# Variants of a minibinder against the purine nucleotide synthesis repressor

Target, the purine nucleotide synthesis repressor of Enterobacterales: MGGEAKADFTDTVIDNAFEGGYMAGRYLVERGHRDIGVIPGPLERNTGAGRLAGFMKAMEEALIKVPDNWIVQGDFEPESGYHAMQQILSQSHRPTAVFCGGDIMAMGALCAADEMGLRVPQDVSVIGYDNVRNARFFTPALTTIHQPKDSLGETAFNMLLDRIVNKREESQSIEVHPRLVERRSVADGPFRDYRR

Starting binder: GRKEAKNDPVLKKIQKEFNADRNELRERMKGKPELLEDVIAEPKFFEEGGGTEVDVLLRVPDPEVMEVAREVAKEFRAARQ

The two are predicted to dock like this:
């Protein structure tokens, strides 16, 4: 009759850290890198573990084993990226590219490479994650994965508006996807022409 | 099982911005005695698999309240375009 029962509705917006990490790994492989290191964020957080898992899936598909000594966890701060990269690049056999699971750690990693007399991207390539505002001003400007966190909130609120305006009763899920932002921190690796 | 997301400054910023838009919507509806104490429109953040999930809960209010909300939401959305 006139007294309608109240009901709860839930919509979901999803981002995918795994997809972003996978995209970064695939990009390095497609650019001809095979000796690849990684500086993940803290693994107890999905932004650390999820990004690393996606990256490692890309390595697995390419039949690339990432040596344990080229995996050095940071904490999303510049100092941790600096020290992790210094540790990786101090070894006699070192990667030609490094995935940093956050741009701020990549900034520290770039500093470490520069202090060791290594050029990015010519001597070692670096790809980051997040696409922070200042990443285009790093030296060199940082190739990275665009983190769509702003799209999560905007998408979520627009789903609320849509439900209200259209009296939508069914639940919906929308995925927001990362994208590669190519700048100047990644060069072709030694195997680029070998693969094509 | 999903875990509610831990402290993350980016997620907190998104929640603050969502709440600001929601509160503006509610202010345009203010002055109706039947409005809004029972309307829940909140984001909650979860981590699942390789990603972050945002649930947006809407509790369906009384039909008259929803019709006012619908008309205000149409105007709100049009103004943002």

All structures and outcomes here are computed predictions, and none has been confirmed by experiment.

1. V54T changes a valine in the binder's second strand that pairs its backbone with target V13 and rests against target L152. The change is predicted to diminish binding, so the start remains the running best. No reliable pose emerges, but since threonine has nearly valine's shape, the likely cost is a hydroxyl in a nonpolar spot.

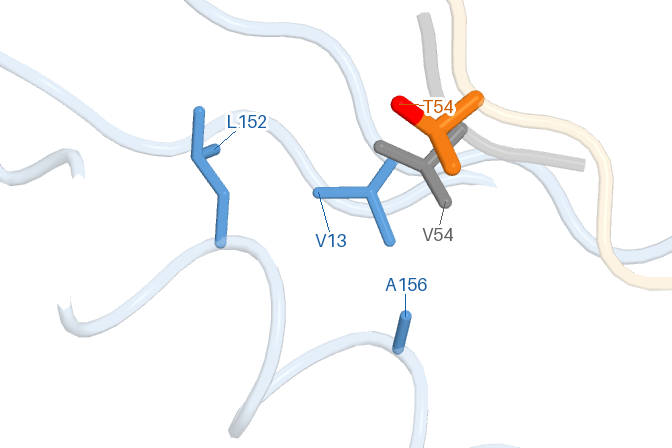
V54T beside target V13, L152 and A156, with the old side chain gray, the new one orange and target residues blue. The close-ups each come from a single predicted structure, whose polar contacts are dashed; the description keeps to bonds found in a majority of the models.

2. G49H+L58I alters a loop glycine with no steady partner and a second-strand leucine that pairs with target F9 and touches target L160, R163 and their nonpolar surfaces. Predicted binding is about the same, and neither change is kept. I58 preserves those contacts, as suits a similar hydrophobe, while H49 only grazes target A53.

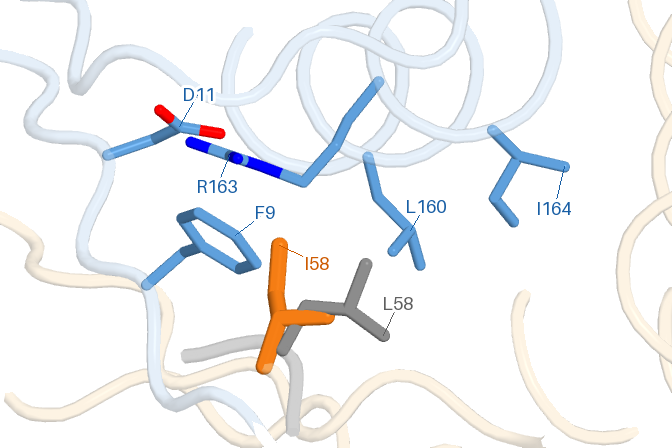
L58I with target F9, D11, L160, R163 and I164.

3. A69Q+R77V falls in the binder's third helix, where A69 brushes target I164 and R77 lies across target L161 and V165. This variant is expected to be a weaker binder and is dropped. Its placement is uncertain, so contacts cannot explain the loss.

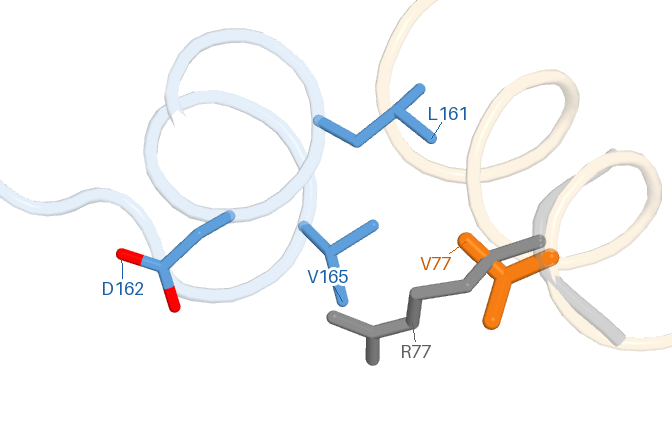
R77V with target L161, D162 and V165.

4. R59Y replaces a second-strand arginine that forms a salt bridge with target D8. Predicted binding holds level, and the arginine stays. The tyrosine hydrogen-bonds to the backbone of target A5 and lies along target A5, K6 and A7, perhaps offsetting the lost bridge.

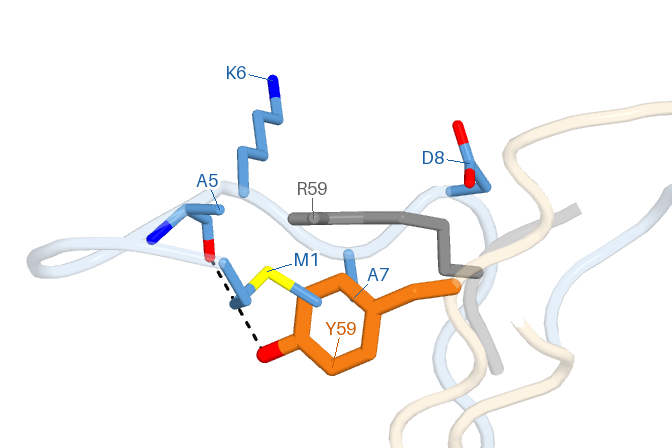
R59Y with target M1, A5, K6, A7 and D8.

5. A73W enlarges a third-helix alanine that sits against target I164. It is predicted to diminish binding and is set aside. There is no dependable pose, though an indole may simply be too large where the helices meet.

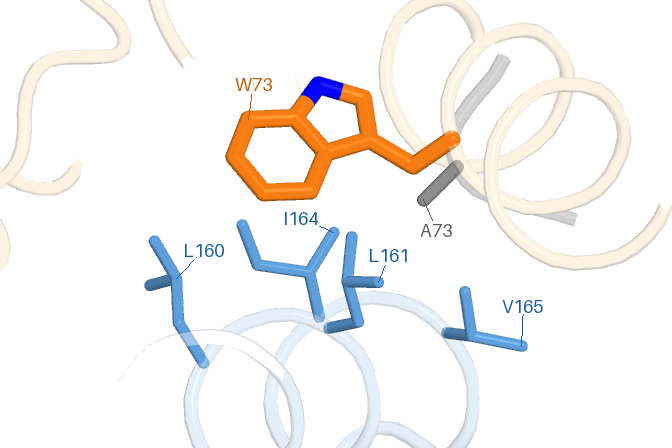
A73W with target L160, L161, I164 and V165.

6. I14Q+V54H changes the binder's first-helix I14, which touches target K149 and L152, and V54, which also meets that leucine. A weaker binder is expected, and the start stands. The complex cannot be placed reliably, but polar groups probably suit target L152 poorly, consistent with V54T.

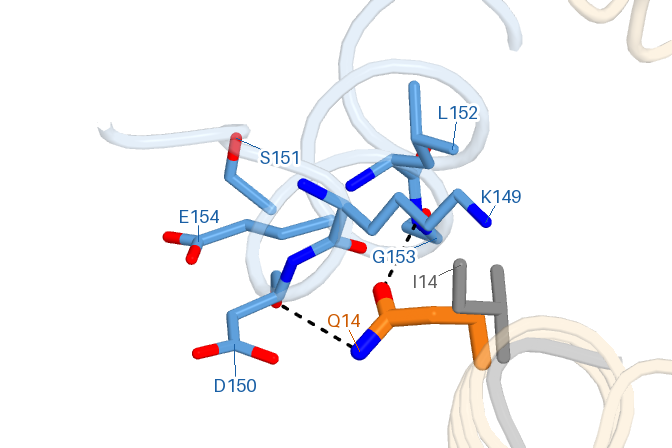
I14Q with target K149 through E154.

7. A5V+V54I combines a loop position lacking steady contact with the strand valine beside target V13 and L152. The pair is predicted to boost binding and becomes the running best. I54 keeps both contacts, V5 has no steady partner, and binder I40 and V56 replace A41 against target L160. Fuller nonpolar packing at 54 is plausible, although neither change is tested alone.

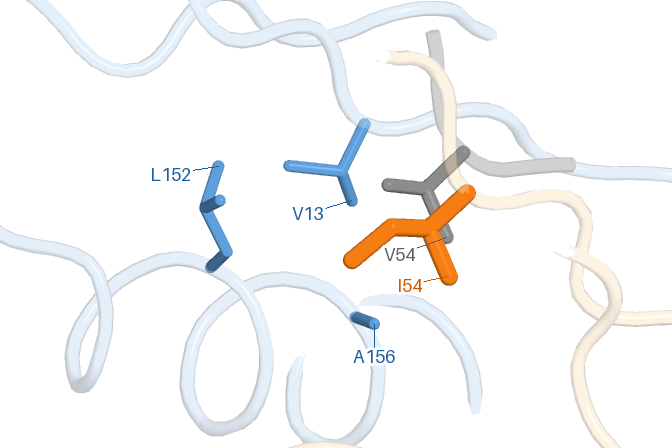
V54I with target V13, L152 and A156.

8. F18A+P61T changes a first-helix phenylalanine lying on target A156 and F157 and a loop proline without a regular partner. The variant is expected to be a much weaker binder and is discarded. No trustworthy pose results; losing the ring may leave a gap, but the proline's rigidity could matter too.

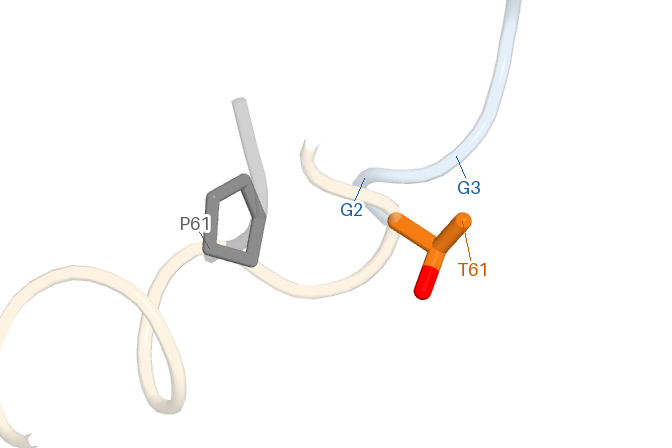
P61T near target G2 and G3, with the variant laid onto the earlier design's pose.

9. E17R+L25R puts arginines in the first helix, where E17 sits near the like charge of target D150 and L25 touches target F157 and L161. This is predicted to diminish binding sharply, and neither is kept. With the pose unresolved, one guess is that a charge at 25 suits those hydrophobic neighbours badly.

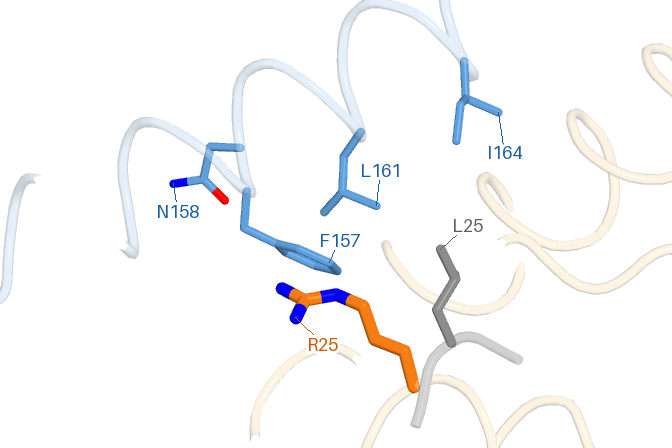
L25R near target F157, N158, L161 and I164, with the variant laid onto the earlier design's pose.

10. F45M+G51K changes a first-strand phenylalanine with no stable contact and a second-strand glycine whose backbone hydrogen-bonds to target N46. The pair is predicted to boost binding greatly and joins the running best. K51 keeps that bond, lies along target I14 and N16, and forms a salt bridge with target E175. M45 only brushes target R45, which binder V5 and D8 now contact. The lysine looks the likelier contributor, but its effect is not isolated.

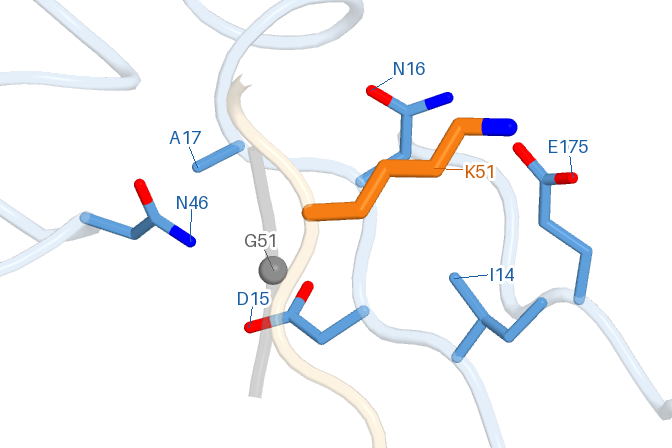
G51K with target I14, D15, N16, A17, N46 and E175.

11. E17L+L58W alters binder E17, now without a steady partner, and L58, which pairs with target F9 and meets target L160, R163 and I164. Expected binding scarcely moves, leaving the running best in place. L17 reaches target F157 and W58 retains the leucine's contacts, but packing lost elsewhere may cancel any benefit.

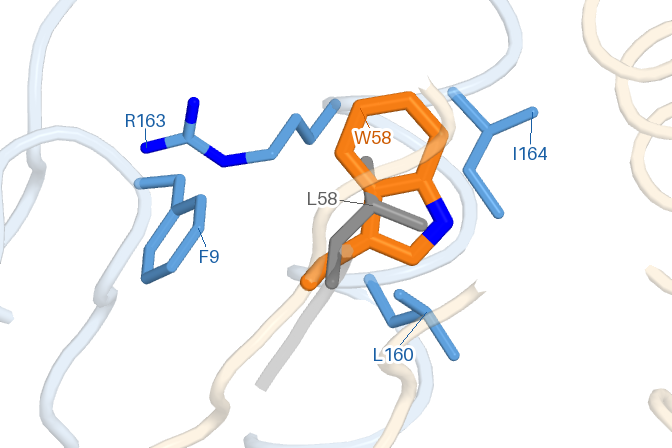
L58W with target F9, L160, R163 and I164.

12. E17Q+L25I changes the same glutamate and a leucine that now only skims target L161. The variant is expected to be a weaker binder and is not retained. Q17 meets target G153 and I25 meets target F157, but binder D8 leaves target R45 and binder R59 loses its bridge to target D8. Those distant losses may outweigh the local gains.

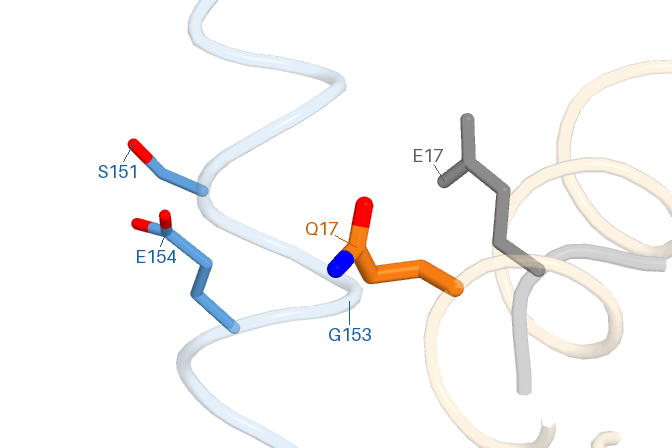
E17Q with target S151, G153 and E154.

13. V56L+L57I changes neighbours in the second strand: V56 pairs with target D11 and touches target A156 and L160, while L57 touches target D8. Together they are predicted to diminish binding greatly and are dropped. L56 keeps its pairing and target A156 but loses target L160, and I57 merely grazes target F9 and T10. Side-chain shape seems to matter here, beyond hydrophobicity.

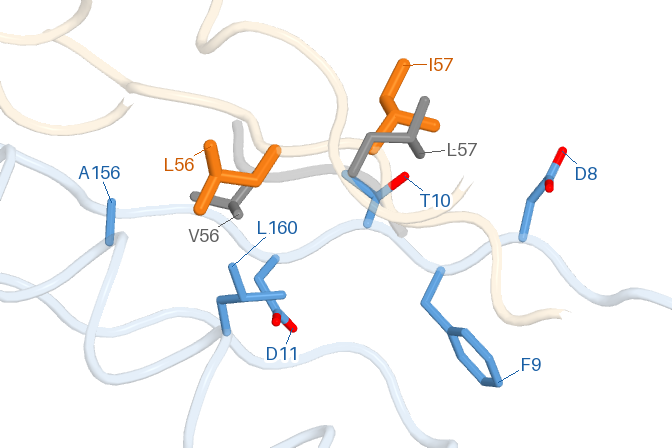
V56L+L57I with target D8, F9, T10, D11, A156 and L160.

14. D21V replaces a first-helix aspartate lying against target F157. A stronger binder is expected, and it becomes the running best. V21 meets the same ring, which binder E17 now also touches. Valine probably covers this aromatic surface without the cost of stripping water from a carboxylate.

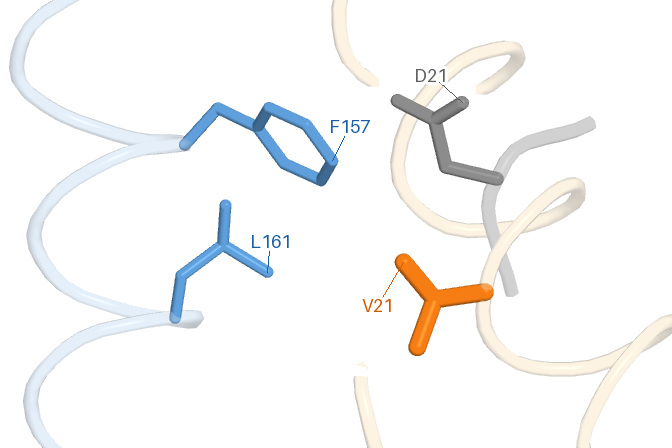
D21V near target F157 and L161, with the old binder laid onto the new pose.

15. N7Y+D55L changes a loop asparagine that brushes target R45 and a strand aspartate that touches target T10 and hydrogen-bonds to target T12. Binding is predicted to stay similar, and neither is adopted. Y7 remains peripheral, while L55 rests on both threonines, apparently an even trade of hydrogen bonding for packing.

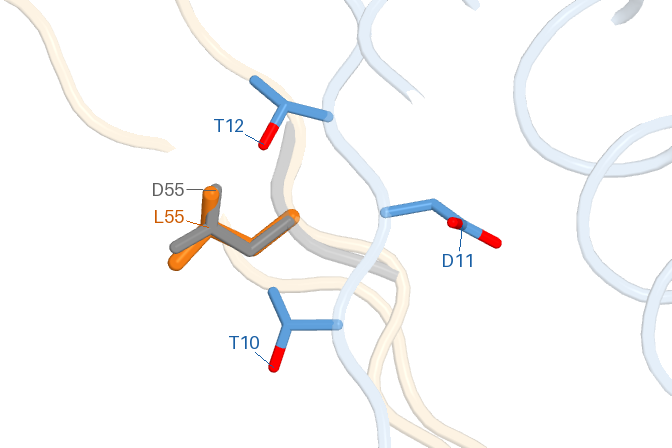
D55L with target T10, D11 and T12.

16. V10E+F18W alters the first helix, where V10 touches target K149 and F18 now meets target F157 and L160. The variant is expected to bind about equally well, so the running best holds. E10 hydrogen-bonds to target S151 and the backbone of target L152 and G153, and W18 shifts onto target L160 and I164. Losing the salt bridge from binder K13 to target D150 may balance these gains.

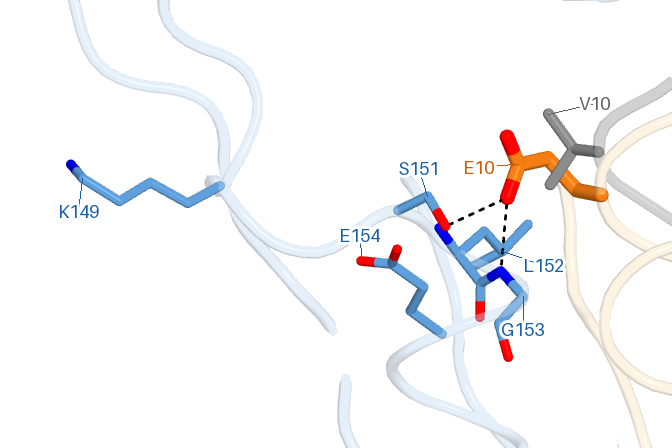
V10E with target K149, S151, L152, G153 and E154.

17. R80I replaces a third-helix arginine that lies on target F157 and hydrogen-bonds to target N158. Predicted binding is essentially unchanged, and R80 stays. The isoleucine makes only glancing contact with target N158 and L161, suggesting that the arginine's contacts add little.

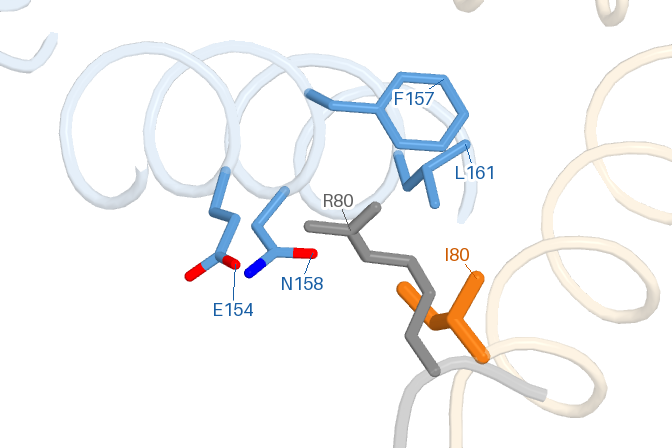
R80I with target E154, F157, N158 and L161.

18. E47N changes a first-strand glutamate that forms a salt bridge with target R45 and hydrogen-bonds to the backbone of target N46. It is predicted to diminish binding and is rejected. N47 only rests against target N46, and binder V5 and D8 also lose target R45. The glutamate's charge and reach probably help hold that arginine in place.

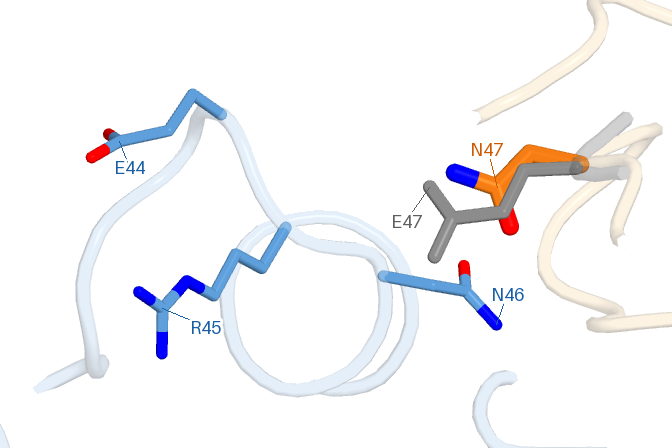
E47N with target E44, R45 and N46.

The overall best design carries A5V+D21V+F45M+G51K+V54I and is expected to be a much stronger binder than the start, with a confidently predicted interface.

Final binder: GRKEVKNDPVLKKIQKEFNAVRNELRERMKGKPELLEDVIAEPKMFEEGGKTEIDVLLRVPDPEVMEVAREVAKEFRAARQ

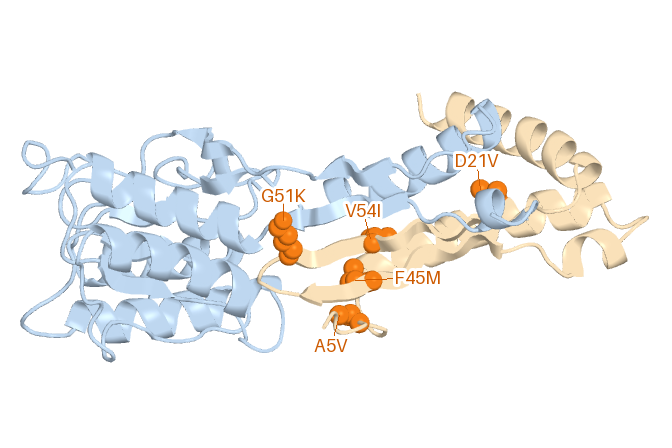
The final complex, with the target pale blue, the binder pale orange and side chains that differ from the start as orange spheres.

The predictions favor a binder that pairs residues 50 to 56 with the backbone of target D11 to F18, and lays its first and third helices against the target helix running from K149 to N166. On the binder's strand, they favor nonpolar, beta-branched side chains facing target L152, A156 and L160, with isoleucine at 54 and valine at 56. On its helices, they favor a hydrophobe at 14, an aromatic at 18 and valine at 21 around target G153 and F157, plus a small residue at 73 against target I164. Charge appears useful where it has a partner, as with binder E47 at target R45 and probably binder K51 at target E175. Binder positions 55, 58, 59 and 80 tolerate the replacements tried.

The single changes argue against a polar residue at 54, an acid at 21, great bulk at 73 and a short neutral residue at 47. Less certainly, because they come from paired changes, the predictions also discourage removing the ring at 18, placing arginine at 25 and altering the branching at 56 and 57.